Editing an antibody Fv against a YwqK family antitoxin

The target is a toxin-antitoxin system YwqK family antitoxin from Candidatus Binatus sp.

Target sequence: MKTVNGQDVKEGPFVIYHDDGSKMLQGEYHDGKQTGEWTRWYDNGQKASVDHYKDGVQDGEHTGWYTDGKIAAIGMYRDGKRDGVWKRWDPQGFKNWEETYKDDKKIS

Starting Fv, numbered sequentially along each chain: VH: QVQLVQSGAEVKKPGSSVKVSCKASGYTITKQRLHWVRQAPGQGLEWIGYIFLKADSTEYNQNFKDKATITADESTNTAYMELSSLRSEDTAFYFCARRDRRHDYWGQGTTVTVSS VL: DIQLTQSPSSLSASVGDRVTMSCKSSQSSLLSEFYQYEVAWYQQKPGKAPKLLIYWTDNLNSGVPSRFSGSGSGTDFTLTISSLQPEDIATYYCHQYDGRWTFGGGTKLEIK

The two are predicted to dock like this:
Amino acid sequence: MKTVNGQDVKEGPFVIYHDDGSKMLQGEYHDGKQTGEWTRWYDNGQKASVDHYKDGVQDGEHTGWYTDGKIAAIGMYRDGKRDGVWKRWDPQGFKNWEETYKDDKKIS
Amino acid sequence: QVQLVQSGAEVKKPGSSVKVSCKASGYTITKQRLHWVRQAPGQGLEWIGYIFLKADSTEYNQNFKDKATITADESTNTAYMELSSLRSEDTAFYFCARRDRRHDYWGQGTTVTVSS
Amino acid sequence: DIQLTQSPSSLSASVGDRVTMSCKSSQSSLLSEFYQYEVAWYQQKPGKAPKLLIYWTDNLNSGVPSRFSGSGSGTDFTLTISSLQPEDIATYYCHQYDGRWTFGGGTKLEIK
Repeated sequence: MKTVNGQDVKEGPFVIYHDDGSKMLQGEYHDGKQTGEWTRWYDNGQKASVDHYKDGVQDGEHTGWYTDGKIAAIGMYRDGKRDGVWKRWDPQGFKNWEETYKDDKKIS
Repeated sequence: QVQLVQSGAEVKKPGSSVKVSCKASGYTITKQRLHWVRQAPGQGLEWIGYIFLKADSTEYNQNFKDKATITADESTNTAYMELSSLRSEDTAFYFCARRDRRHDYWGQGTTVTVSS
Repeated sequence: DIQLTQSPSSLSASVGDRVTMSCKSSQSSLLSEFYQYEVAWYQQKPGKAPKLLIYWTDNLNSGVPSRFSGSGSGTDFTLTISSLQPEDIATYYCHQYDGRWTFGGGTKLEIK
């Protein structure tokens, strides 16, 4: 925490935990805003997602996984919105497909 | 083996208070959330709140913020839930509980009966 | 706050029947779009503490008979018993976790 304009804001490392004490969400704040890489885990220790933030807004690559470690989604955020080609997989890995987004709206 | 053992049944008069204990063994209660849940006669499960000393965090259901106080004593590995200003509608079965993904541990429950 | 609505509130069926009960969440969790949802199902018999059957929507807990299964996505979740047995008489609760615990109102299951 640090003080900016007389208000306490979040600064530096941040962690939230599952009921069993394992990490649930981890990342970093700067001037009260999410910055850099943020990781979320299932309570079995497997990564659930990795996201990137710039000045509190999602910007950069998103990777998502199912609870067994199989890939679920890869795509990009731009200015907080899904943008460009997103690759998706079903939970069993039998099918994959692509979705294309512009300003968080699926266009194909 | 993880075990949660609660204190015995309580019969209380309206306006009094009660403190229910939940002694843990097989793990350290400060490292995980411990939840409290109540079940009034013939009713469903109602979450009261949790304590999580690792993160210095205690949280309550809004309906219980002025009713329940959850604490823990690390030296005895015991959690407590105190109910204040008891009323007849506080008559219920009270559980402490924790859950990890593959395992689920509940205390045996404590009956609190509030009657004049 | 999340609210969970279970239906039906009570259900009566014969041994061997396929039994289905539902749970509807007032809102989807952040995880719902890309991974398994954090919804659990509990079984409770009178005078006993609840017992975890299913976690993360469709994962069968250890020691739970294979006749139990869970499914669902978004806001709609289902518990199924493929062939009802006499020992399955209980009340079943759905549960959703987002740091806080939320329980559904329960479905009471009886054998005809």

None of these binders was made or assayed; all structures and outcomes are computed.

Problem: The starting design, the first parent, has no reliable placement on the target, so its contacts are unknown. What does VH K31Y/VL Y35I do?

Solution: Predicted affinity falls. The placement stays uncertain, leaving no contacts to explain why.

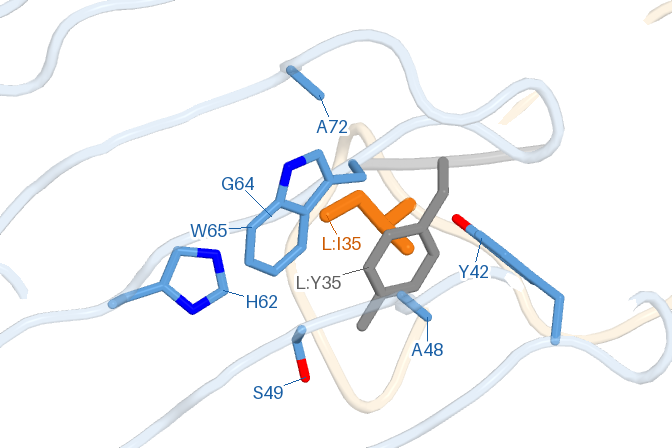
VL Y35I near target Y42, H62 and W65, with the old side chain gray, the new one orange and target residues blue. Here and below, any dashes link polar atoms that lie close in one sampled model; a bond that most other predictions lack is treated as absent in the text.

Problem: What if VL Y35I, in CDR-L1, is paired with VH Q32S, in CDR-H1?

Solution: The pair is computed to be unfavorable, again without a dependable pose. VL Y35I is not tested alone, so its share is unknown.

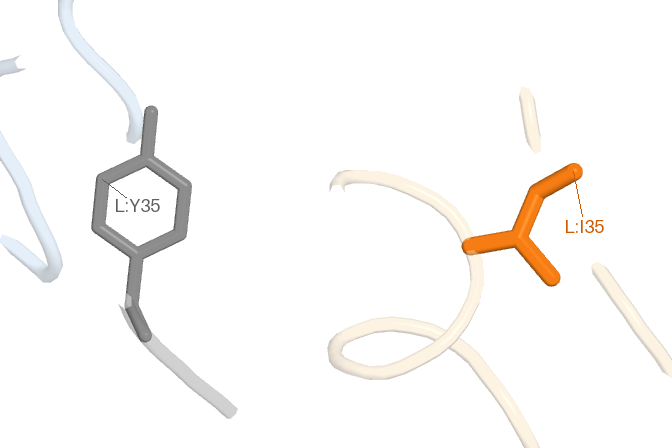
VL Y35I, with the parent overlaid on the new pose and no target residue close enough to draw.

Problem: How does VH R99H/VL F34W fare, replacing a CDR-H3 arginine and enlarging a CDR-L1 ring?

Solution: Predicted affinity drops, and the model is too uncertain to suggest a cause.

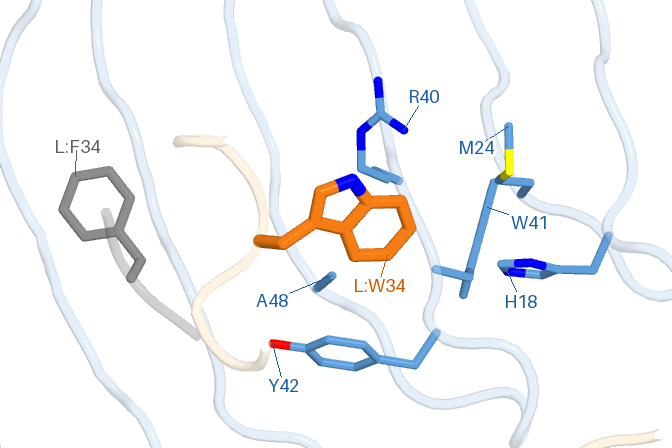
VL F34W near target M24, R40 and Y42, with the parent overlaid on the new pose.

Problem: VH R101M/VL F34Y removes a CDR-H3 charge and adds a CDR-L1 hydroxyl. What follows?

Solution: This variant is computed to be unfavorable, with its interface still unresolved.

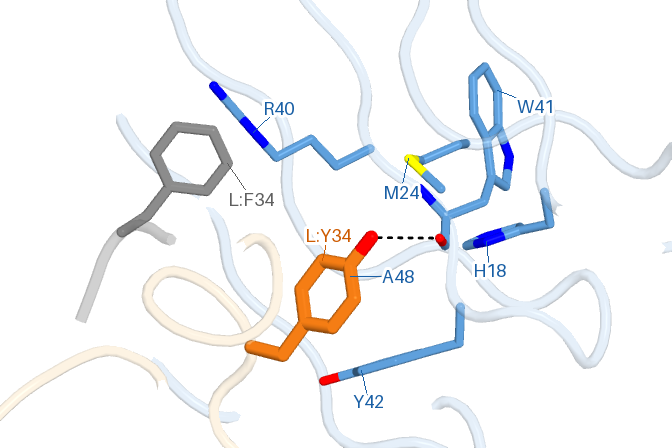
VL F34Y near target M24, R40 and Y42, with the parent overlaid on the new pose.

Problem: What happens when VH R99G/D100G strips two charged side chains from CDR-H3?

Solution: Predicted affinity falls. Glycines may loosen the loop, but there is no trustworthy pose to support that idea.

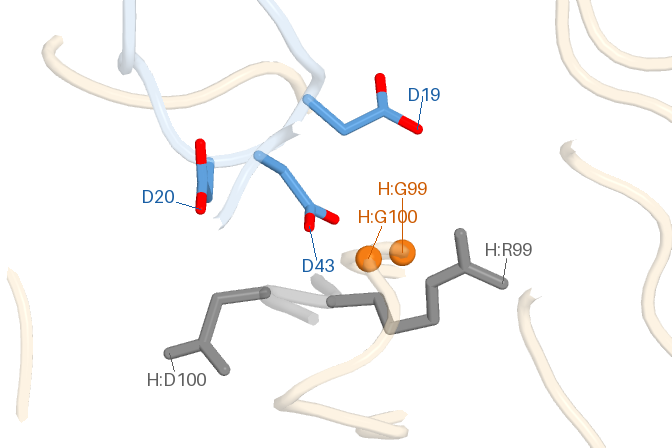
VH R99G/D100G near target D19, D20 and D43.

Problem: VH I29F/R33K gives CDR-H1 an aromatic ring and a smaller positive side chain. What is the effect?

Solution: Predicted affinity rises, and this variant becomes the parent. A defined pose appears, with VH K33 resting against target Y17 and D19. It hydrogen-bonds to the backbone of Y17 and pairs backbone to backbone with D19. VH F29 makes no lasting target contact. Lysine may fit this strand and loop better, or phenylalanine may help shape CDR-H1; the edits cannot be separated.

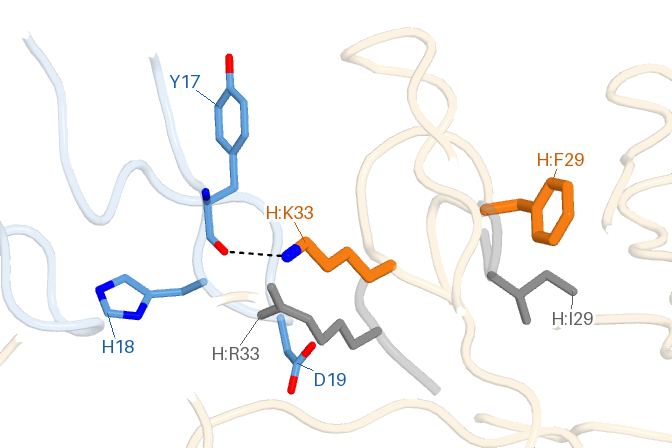
VH I29F/R33K with target Y17, H18 and D19.

Problem: VH F52, in CDR-H2, lies against target Y17 and G21, and VL F34 against target A73 and R88. What does VH F52L/VL F34Y do?

Solution: It is computed to be favorable, and both edits carry forward. VH L52 keeps the same partners. VL Y34 covers target G64, Y66, A72 and A73, hydrogen-bonds to target H62 and makes a backbone hydrogen bond to target Y42. These small strand residues plausibly leave room for a ring, with histidine offering a polar partner.

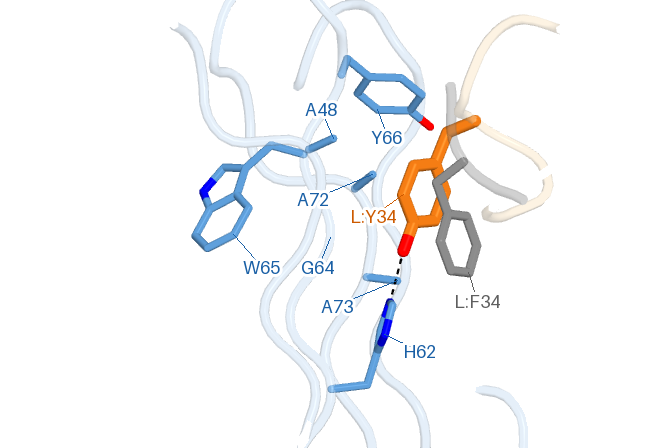
VL F34Y near target H62, G64, Y66, A72 and A73.

Problem: With VH L52 on target Y17 and G21, and VL Y34 on the patch around target G64, how does VH L52M/VL Y34W compare?

Solution: Predicted affinity falls. VH M52 holds its contacts, but the pose shifts and VL W34 lies on target M24 and Y42. VL Q36 gains a hydrogen bond to target T67, while target D43 loses its salt bridge to VH R101 and comes near the similarly charged VL E38. The lost tyrosine contacts and poorer charge pairing may both matter.

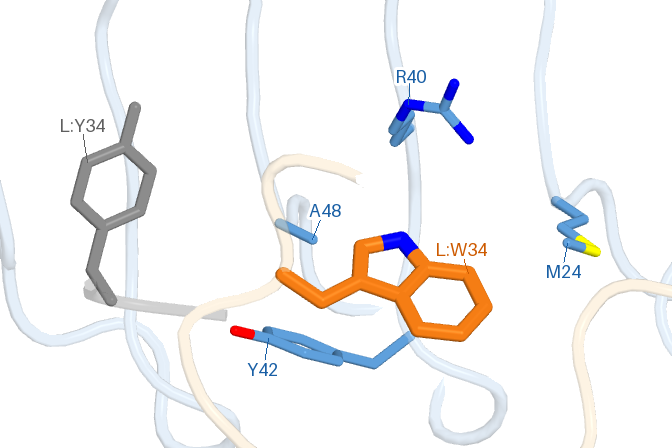
VL Y34W near target M24, R40 and Y42, with the parent overlaid on the new pose.

Problem: VL E33 forms a salt bridge with target R88, and VL W56, in CDR-L2, leans on target D43. What about VL E33R/W56L?

Solution: The edits are computed to be unfavorable. VL R33 sits near the positive target R82, and VL L56 has no persistent contact. Repulsion in place of a salt bridge and the lost ring packing are both likely costs.

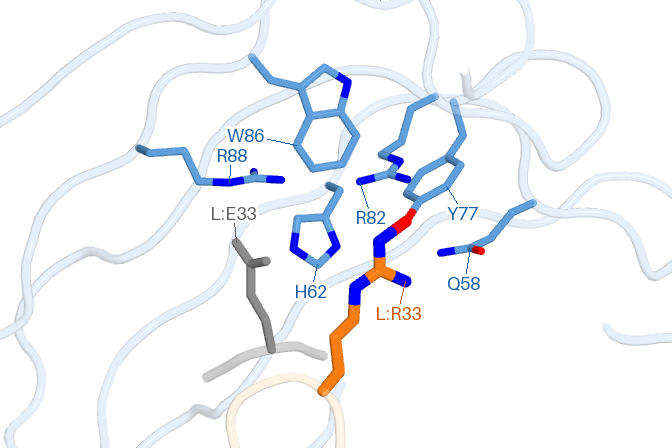
VL E33R near target R82, W86 and R88.

Problem: VH A55, in CDR-H2, touches target Y17, and VH R101 packs and forms a salt bridge with target D43. What does VH A55V/R101Y bring?

Solution: Predicted affinity falls sharply. VH V55 still touches target Y17, and VH Y101 meets target D43 and N44 without the salt bridge. Target D43 gains a hydrogen bond from VL W56 but now lies near VL E38. Removing a positive charge beside these acids may be costly, though valine could contribute too.

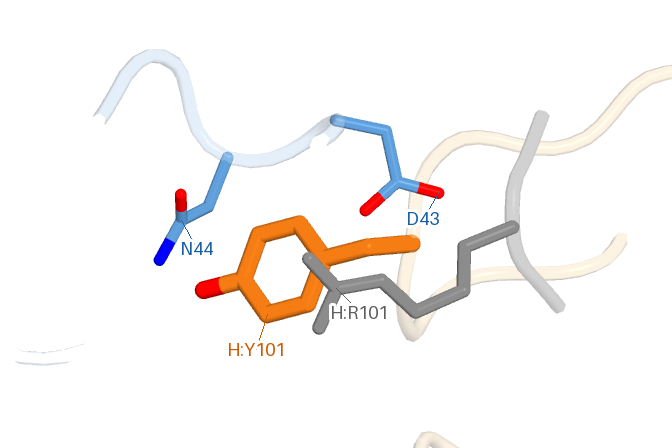
VH R101Y beside target D43 and N44.

Problem: VH L52 contacts target Y17 and G21, while VL Y35 rests on target Y42. How does VH L52F/VL Y35E fare?

Solution: It is computed to be unfavorable. VH F52 retains those partners, but VL E35 only grazes target R40, Y42 and S49, and VH K33 loses its packing against target H18. Giving up the ring at VL 35 is a plausible cause.

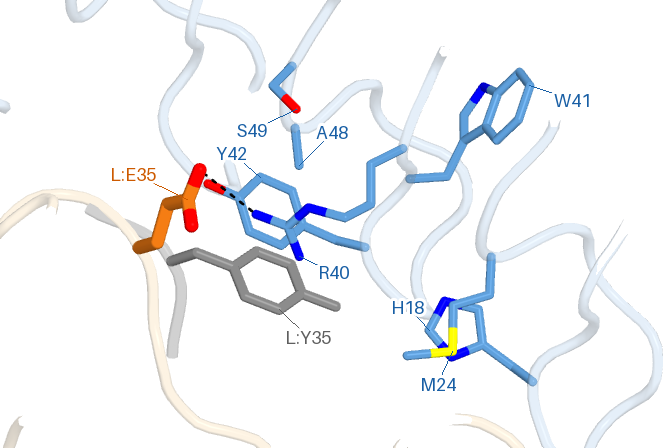
VL Y35E near target R40, Y42 and S49.

Problem: Starting from those same parent contacts, what does VH L52N/VL Y35E do?

Solution: Predicted affinity falls steeply, and the binder can no longer be placed reliably. Only VH 52 differs from the previous variant, suggesting that polar asparagine covers target Y17 and G21 less well than phenylalanine.

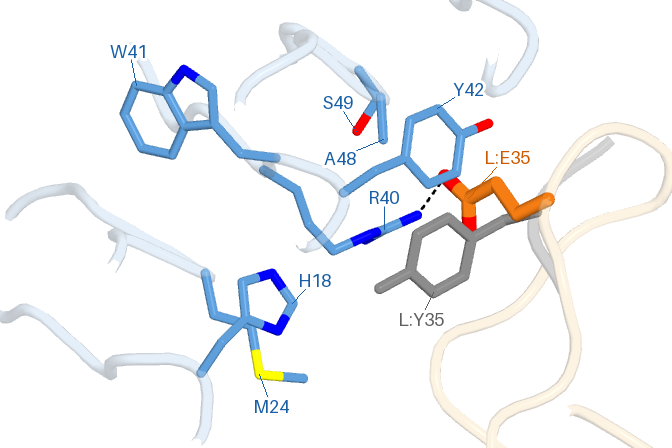
VL Y35E with target M24, R40, W41 and Y42.

Problem: VH R101 pairs with target D43, and VL Y34 hydrogen-bonds to target H62 over the G64 patch. What comes of VH R101L/VL Y34Q?

Solution: The result is computed to be unfavorable. VH L101 touches target D43 but cannot form a salt bridge, and VL Q34 finds no steady partner. In a shifted pose, VL Y35 leaves target Y42 for H62, A72 and A73, apparently without making up for the losses.

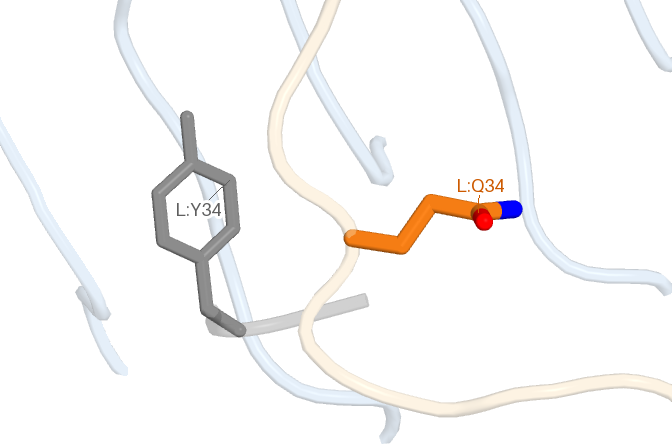
VL Y34Q, with the parent overlaid on the new pose and no target residue within drawing range.

Problem: VH Q32 lies against target D20, and VL Y34 occupies the patch beside target H62. What is the effect of VH Q32N/VL Y34R?

Solution: Predicted affinity rises, making this the parent. VH N32 stays on target D20. VL R34 lies near the like-charged target R40, which does not explain the gain. However, the pose shifts: VL S32 hydrogen-bonds to target D51, and VL E33 gains a backbone hydrogen bond to target Y77 and a salt bridge with target R82. VL L31 leaves target R40, and VL Y35 moves from target Y42 onto the vacated patch. This rearrangement may outweigh the repulsion.

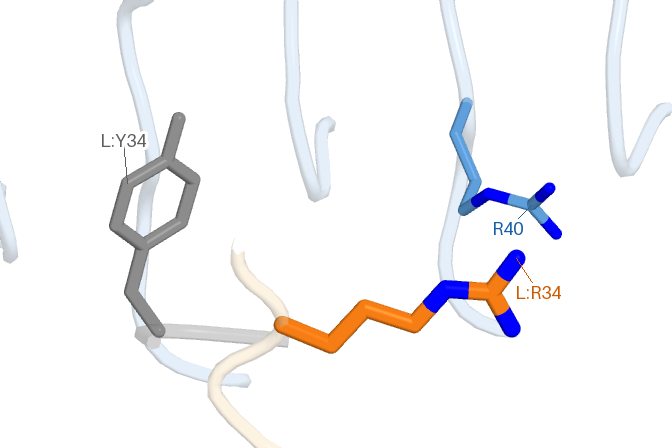
VL Y34R beside target R40, with the parent overlaid on the new pose.

Problem: VL Y35 now hydrogen-bonds to target H62 and covers target G64, Y66, A72 and A73. VL D98, in CDR-L3, just brushes target M24. What does VL Y35I/D98Y do?

Solution: Predicted affinity falls. VL Y98 gains packing against target M24 and R40, but VL I35 has no stable contact, and VL S32, E33 and Y97 lose hydrogen bonds to the target. The new packing probably cannot repay these losses.

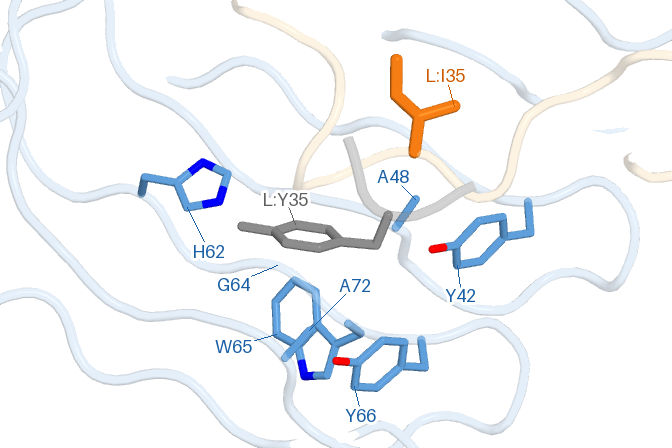
VL Y35I near target H62, G64, Y66 and A72.

Problem: VH L52 touches target Y17, and VL E38, in CDR-L1, sits near target D43. How does VH L52F/VL E38Y compare?

Solution: The pair is computed to be favorable and is kept. VL Y38 nestles against target H18 and Y42, VH F52 reaches target Y17 and G21, and VH K54 hydrogen-bonds to the backbone of target G21. Hydrogen bonds to target D51 and Y77 are lost, as is VL W56 packing against target Y42. Relief of charge repulsion and the new ring contacts may both help.

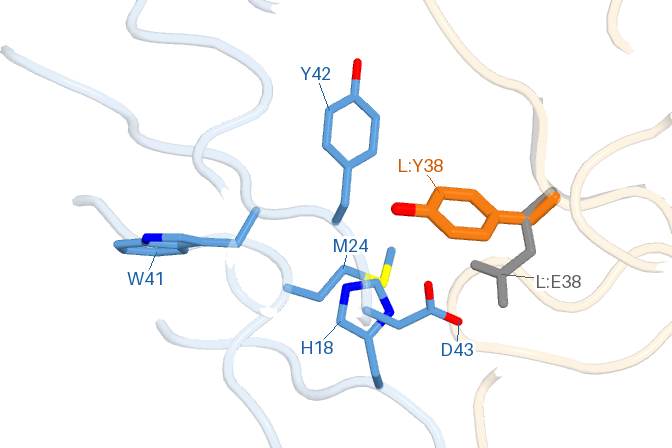
VL E38Y near target H18, Y42 and D43.

This last variant is the best overall, with predicted affinity far above the start and a confidently modelled interface. It carries VH I29F/Q32N/R33K and VL F34R/E38Y, with VH 52 back at its original phenylalanine.

Final sequence: VH: QVQLVQSGAEVKKPGSSVKVSCKASGYTFTKNKLHWVRQAPGQGLEWIGYIFLKADSTEYNQNFKDKATITADESTNTAYMELSSLRSEDTAFYFCARRDRRHDYWGQGTTVTVSS VL: DIQLTQSPSSLSASVGDRVTMSCKSSQSSLLSERYQYYVAWYQQKPGKAPKLLIYWTDNLNSGVPSRFSGSGSGTDFTLTISSLQPEDIATYYCHQYDGRWTFGGGTKLEIK

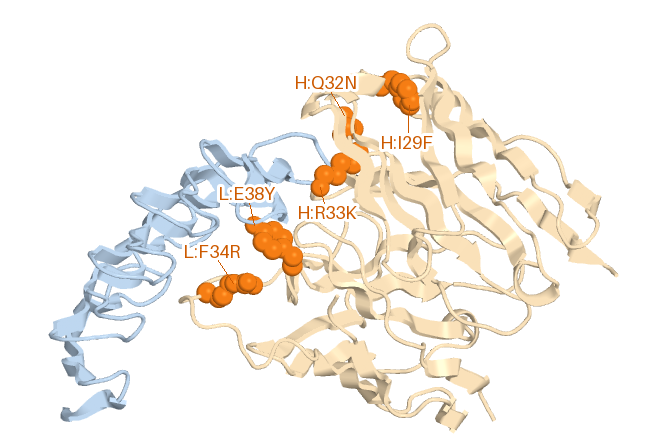
The final complex, with the target pale blue, the binder pale orange and side chains that differ from the start as orange spheres.

Along target Y17 to G21, the predictions favor lysine at VH 33 for hydrogen bonding to the backbone, and phenylalanine or leucine at VH 52 for packing. VH H35 and VL W101 supply hydrogen bonds to target D19. The patch around target H62, G64 and A72 suits a tyrosine, supplied by VL 34 or, in the final pose, VL 35.

Around target Y42 to N44, they favor aromatic rings at VL 38 and VL 56 and arginine at VH 101, although that arginine ends up packing without a salt bridge. Target R82 and R88 suit glutamate at VL 33. The predictions argue against a positive charge at VL 33, an acid near target D43, asparagine at VH 52 and loss of the VL 35 ring. Because the edits come in pairs, most of these preferences remain inferences.